Interviewer: An aspartate sits beside a hydrophobic patch on our target, a bacterial arsenate reductase.

The target is: MTLYGLPTCSLCAAALKAFAAADIAVTFRDIRADPLTAEEWAPLIHEFGSTLIDRKSPAYRSLSAFLRESDTDAQLLANPVLMARPVITDGTRFTLGWDAPQQAAWGL

The starting nanobody, numbered sequentially rather than by an antibody scheme, is: EVQLVESGGGLVQAGESLRLSCAASGSVVSKYLVGWYRQPPGKQREGVAAISSSGSIVYAESVKGRFAISKANAKNTVYLQMNSLRPEDTAVYYCKVWSGKRDYWGQGTQVTVSS

The predicted pose of the binder on its target:
């Protein structure tokens, strides 16, 4: 099971704490320090489509105008920090965010 | 480290075509977003075109329908076909790779379009 996010993200930290308290093993993937390849992005983009982009983030506001018109894959390849967080998957189940429905999906 | 070398620039007359090439070190073209920026005389560097590893393409509005970006993964090379060139396309053209951690730039190739 992998959690994709940033160490500075409060929702990512909250999710990691919850998994640790429940003795659920999860691998943290820091998407800035260890960027995803296009092959790794593909299943996430397939699942979430354009909702994978956090359009309210400072990273999106800093995105050059011509790249704002690009597709989701190009935007995430240009700046992985655009990804809405956390994204959690075991290879079959995928969740985005850390509200009650996402927590329940992982037995928390 | 990624090294980028642009070629294909030159002096042409308005309405003519040029094809730019960007040769990259390593297998970066198959893995990353790659593209072209340009810096017109006395102006800021501006985006021209980009192509993703999956082949998704974006163009600046000013070049749509005239320019075409493409790539050859096996040659680790990105191309910019520039048709119907205008004097306002005069600029230094730069290849760029977005690696996720840092961006890499080439040294640039001059394109000059005379009327």
């Amino acid at each position: 099971m992998t959690l994709y996010g940033l160490p500075t993200c409060s929702l990512c930290a909250a999710a990691l704490k919850a998994f640790a308290a429940a003795d659920i093993a999860v691998t943290f993937r820091d998407i800035r320090a260890d960027p995803l390849t296009a092959e790794e992005w593909a299943p996430l983009i397939h699942e979430f489509g354009s909702t994978l982009i956090d359009r309210k983030s400072p990273a999106y506001r800093s995105l050059s105008a011509f790249l704002r018109e690009s597709d989701t894959d190009a935007q995430l390849l240009a700046n992985p920090v655009l990804m809405a967080r956390p994204v959690i998957t075991d290879g079959t189940r995928f969740t985005l965010g850390w509200d009650a429905p996402q927590q329940a999906a992982w037995g928390l | 480290e990624v090294q980028l070398v642009e070629s294909g620039g030159g002096l042409v007359q308005a309405g003519e075509s040029l094809r730019l090439s960007c040769a990259a070190s390593g297998s970066v073209v198959s893995k990353y977003l790659v593209g072209w920026y340009r810096q017109p005389p006395g102006k800021q560097r501006e985006g021209v075109a980009a192509i993703s590893s999956s082949g998704s393409i974006v163009y600046a509005e000013s070049v749509k329908g005239r320019f075409a970006i493409s790539k050859a993964n096996a040659k680790n090379t990105v191309y910019l076909q520039m048709n119907s060139l205008r004097p306002e396309d005069t600029a230094v053209y730069y290849c760029k790779v977005w690696s996720g951690k840092r961006d890499y730039w080439g040294q640039g190739t001059q394109v000059t379009v005379s009327s």

How do they meet?

Designer: All structures and outcomes here are predictions, and real binding may differ. That aspartate, D73, accepts hydrogen bonds from the binder's CDR2 serines S52, S54 and S56. Binder Y37, A50 and V58 surround target F66, while binder L33 and W98 together cover target L67, A74, L77 and A78. The best design so far is our reference.

Interviewer: What does V58I do?

Designer: It scores below the reference. Isoleucine keeps target F66 and S70 but loses E69, so it may fit less well, despite a new backbone hydrogen bond between binder K31 and target A38.

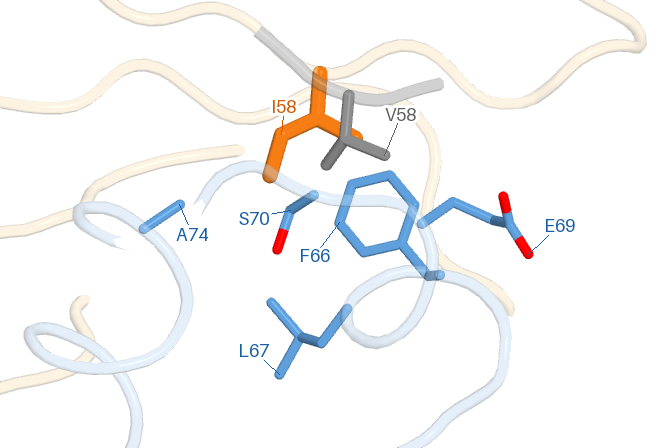
V58I near target F66, E69 and S70, with the old side chain gray, the new orange and the target blue. Dashes in these pictures mark polar contacts in a single prediction; the discussion ignores those that don't recur across predictions.

Interviewer: And S53H+Y59K+K101I?

Designer: That scores far below, with no reliable pose. Binder K101 had rested against target P35, while the other two only grazed the target. No single swap can be blamed.

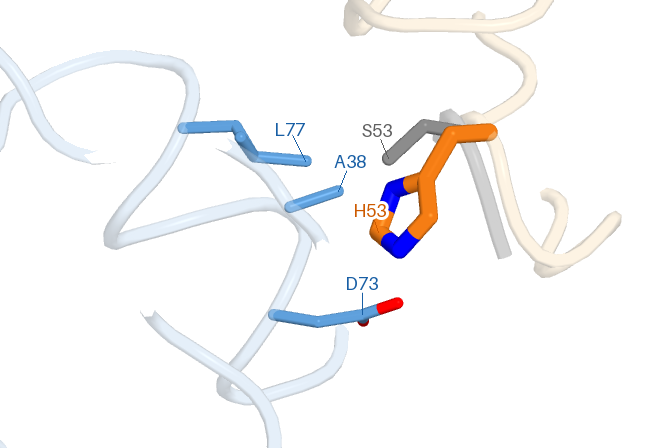
S53H near target A38, D73 and L77.

Interviewer: What about S99T+G100P+R102Y in CDR3?

Designer: It scores above and becomes the reference. Binder P100 takes over the contact with target P35 from K101, while T99 and Y102 make no lasting contact. Proline may stiffen the loop, but its contribution isn't isolated.

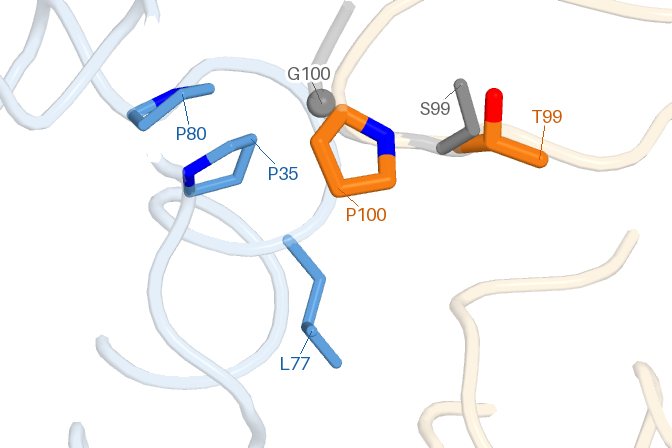
G100P and S99T near target P35, L77 and P80.

Interviewer: How does S53G fare?

Designer: Far below the reference. Serine brushed target A38 and L77; glycine brushes only L77. Binder L33, S52 and S56 also lose their packing against target L77, A74 and D71, respectively, suggesting that CDR2 loosens in this background.

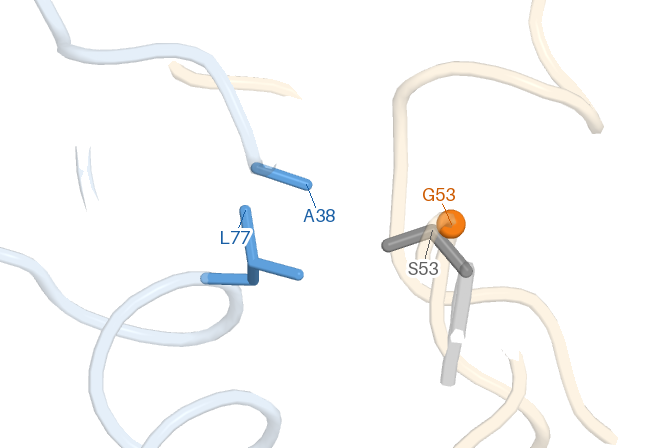
S53G near target A38 and L77.

Interviewer: And S54D?

Designer: It scores far below, and the binder's placement becomes uncertain. Serine donated a hydrogen bond to target D73. Aspartate cannot, and its negative charge probably repels that partner.

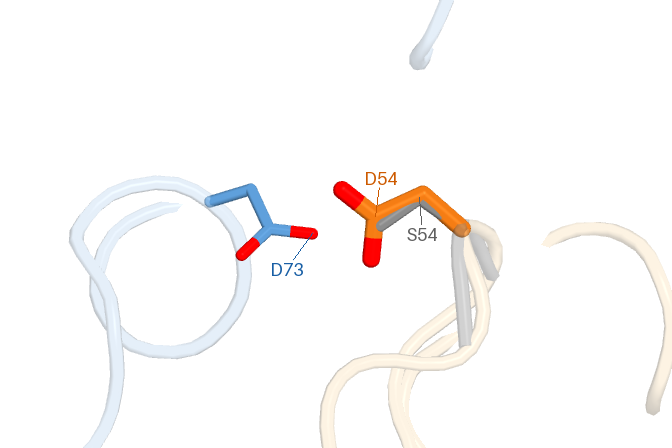
S54D laid onto the earlier pose, beside target D73.

Interviewer: What happens with L33F+S53G?

Designer: The pair scores far below, without a dependable pose. In CDR1, L33 fitted against target A74, L77 and A78, where a ring may be too bulky. However, S53G already hurts this reference alone.

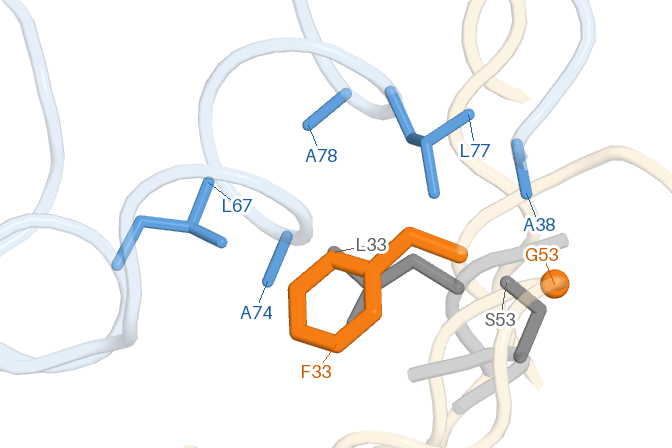
L33F+S53G near target A38, A74, L77 and A78.

Interviewer: And L33F+S54Y+W98V?

Designer: This step scores far below, with no clear placement. It alters both side chains covering target A78 and removes a serine bonded to target D73, so several causes are plausible.

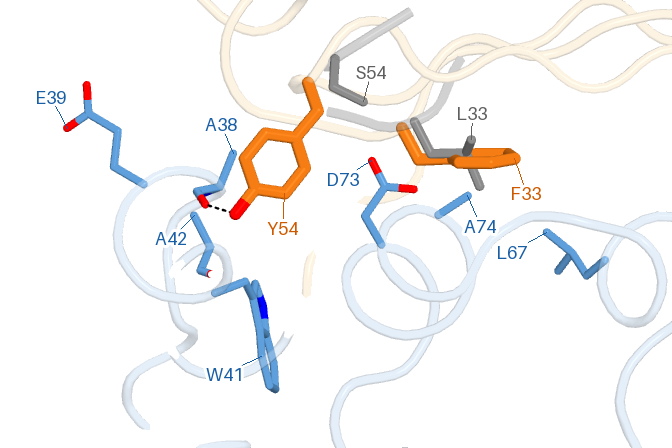
L33F and S54Y near target L67, D73 and A74.

Interviewer: What about L33F+S54T?

Designer: Again far below, with the pose unresolved. Threonine retains a hydroxyl that could reach target D73, which casts suspicion on the phenylalanine, but neither swap appears alone.

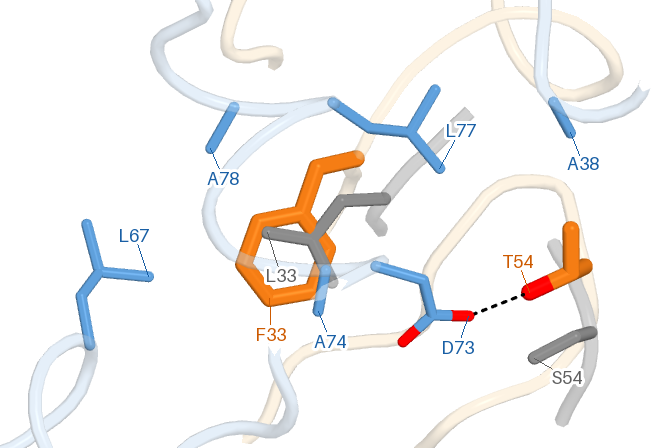
L33F+S54T near target D73, A74, L77 and A78.

Interviewer: How does K101Y do?

Designer: It scores above the reference and is carried forward. The lysine had no stable contact left, whereas tyrosine lies against target P35. Aromatic rings stack well on proline, which may explain the gain.

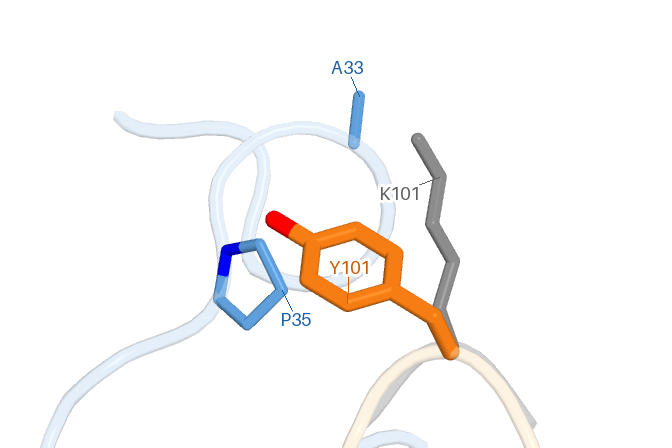
K101Y near target A33 and P35.

Interviewer: And S53G+P100G?

Designer: This scores above, giving a new reference. Both glycines only skim the target, and packing is lost between binder position 100 and target P35, and between binder S52 and target A74. But CDR1 engages: K31 and Y32 settle against target T37, and K31 forms a backbone hydrogen bond with target A38. Added flexibility may allow this. Since S53G alone hurt earlier, its effect seems to depend on CDR3.

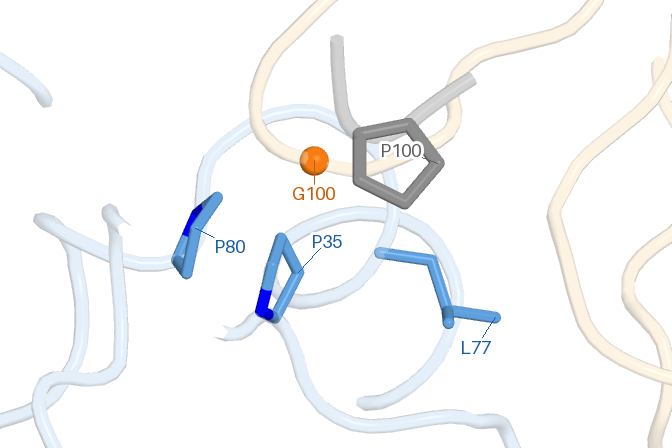
P100G near target P35, L77 and P80.

Interviewer: What comes of S52T+W98Y?

Designer: It scores below the reference. Threonine keeps the bond to target D73 and adds packing there and on A74 and L77. Tyrosine covers target L67 and A78 as tryptophan did. The contacts don't explain the drop.

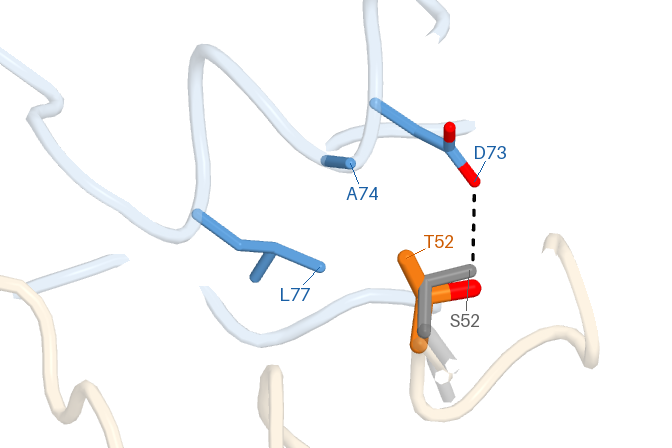
S52T near target D73, A74 and L77.

Interviewer: And G55D?

Designer: It scores about level, so the reference stays. Neither residue holds a target contact. Binder S54 loses its hydrogen bond to target D73, suggesting that this one bond is dispensable here.

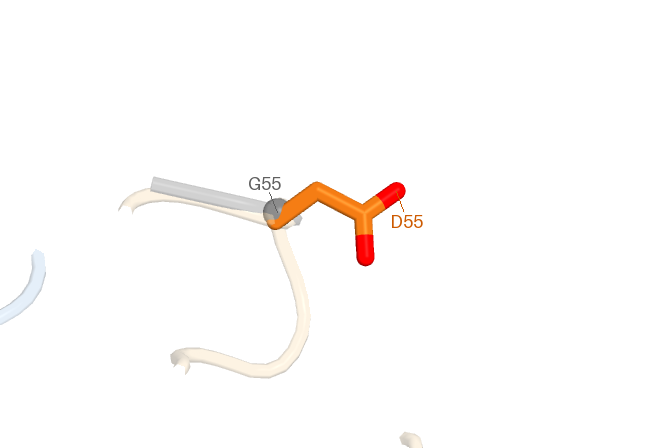
G55D, with no target residue close enough to draw.

Interviewer: What does L33M+S52Y do?

Designer: It scores far below. The binder adopts a different pose, with M33 on target T51 and Y52 against target F48, T95 and L96. Tyrosine probably cannot fit where serine met target D73, though methionine may contribute.

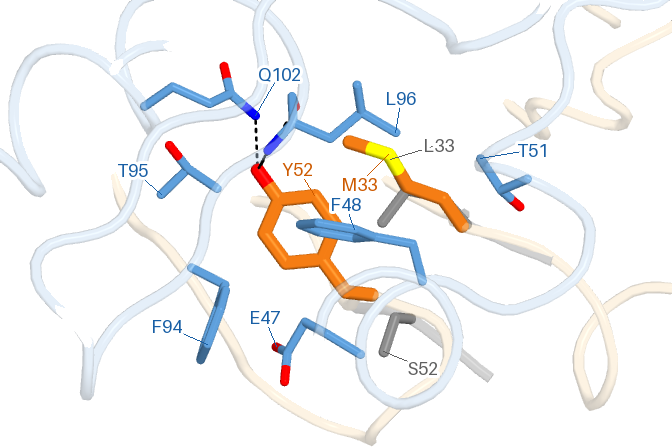
L33M+S52Y near target F48, T51, T95 and L96, with the old binder laid onto the new pose.

Interviewer: How about Y59F+G100D?

Designer: Far below the reference, with no trustworthy pose. Binder Y59 only grazed target F66. G100 lay near target P35, L77 and P80, nonpolar surroundings that likely disfavor a charge.

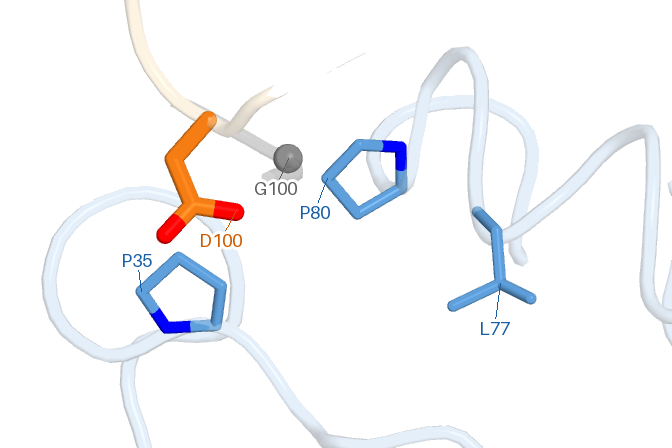
G100D near target P35, L77 and P80.

Interviewer: And S30D+S52K+V58L?

Designer: That step scores far below and leaves the placement uncertain. Binder S30 was peripheral, but S52 bonded to target D73 and V58 fitted against target F66, E69 and S70. Lysine complements aspartate in charge yet may be too long, although the swaps can't be separated.

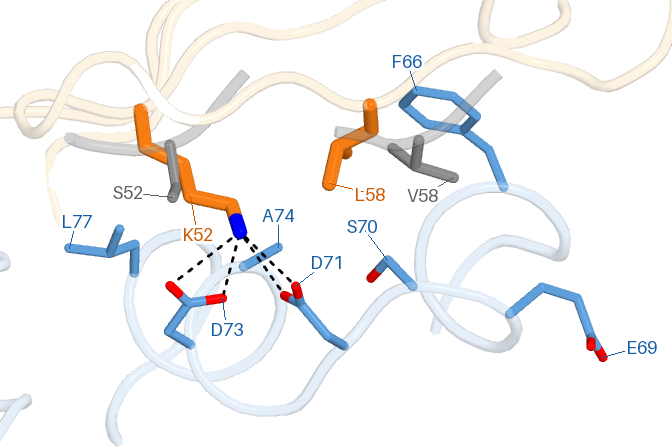
S52K and V58L near target F66, E69, S70 and D73.

Interviewer: What about G100E?

Designer: It scores far below, with no settled pose. This swap stands alone, so it supports the inference that a carboxylate is unwelcome beside target P35, L77 and P80. Losing glycine's backbone freedom may also matter.

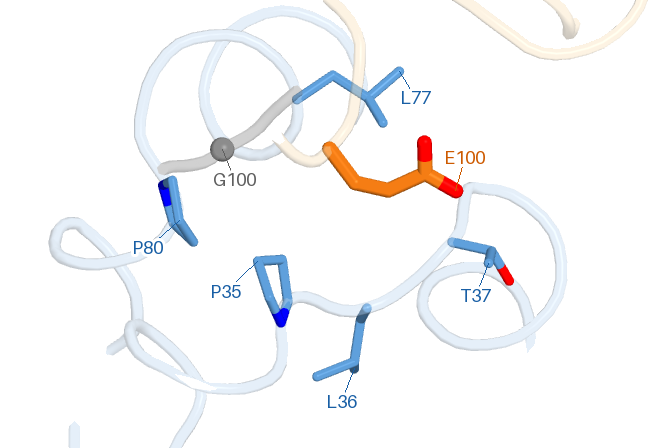
G100E near target P35, L77 and P80.

Interviewer: And L33M+Y59R+G100A?

Designer: The combination scores far below and cannot be placed reliably. Binder L33 had the firmest contacts of the three, with target A74, L77 and A78. Methionine may fit them poorly, but any of the swaps could be responsible.

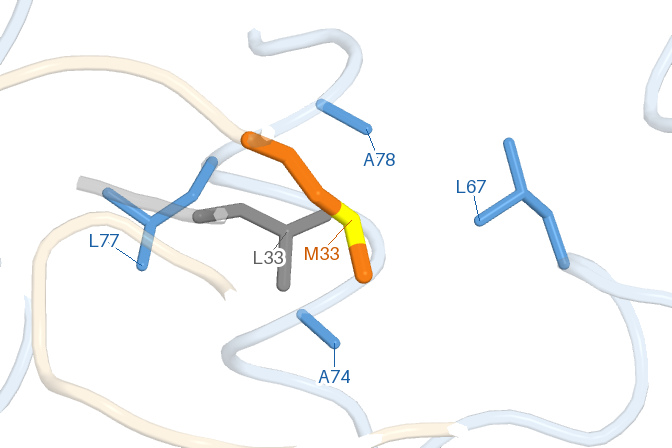
L33M near target L67, A74, L77 and A78.

Interviewer: Which design is best overall?

Designer: The one carrying S53G+S99T+K101Y+R102Y: EVQLVESGGGLVQAGESLRLSCAASGSVVSKYLVGWYRQPPGKQREGVAAISGSGSIVYAESVKGRFAISKANAKNTVYLQMNSLRPEDTAVYYCKVWTGYYDYWGQGTQVTVSS

It scores far above the start, with a confidently predicted interface in which binder Y101 now rests against target R32.

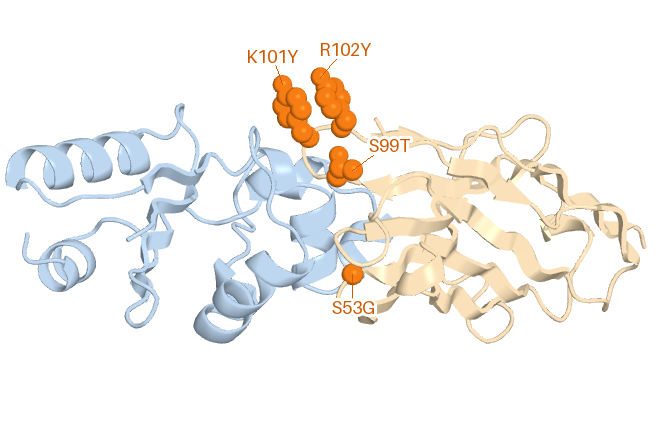
The final complex, with the target pale blue, the binder pale orange and side chains changed from the start as orange spheres.

Interviewer: So what does this target want from a binder?

Designer: The predictions favor small hydroxyl side chains at binder positions 52, 54 and 56 around target D73. They favor binder Y37, A50 and V58 around target F66, and L33 and W98 on the neighboring hydrophobic surface. At the edge, they favor tyrosine at binder 101, and K31 and Y32 against target T37, with K31 bonded to the A38 backbone. Glycine at binder 53 is favored only in company with G100 and Y101.

They disfavor acids at binder 54 and 100, and isoleucine at 58. Bulky residues at 52 and replacements for L33 also look best avoided, though that evidence comes only from combined swaps.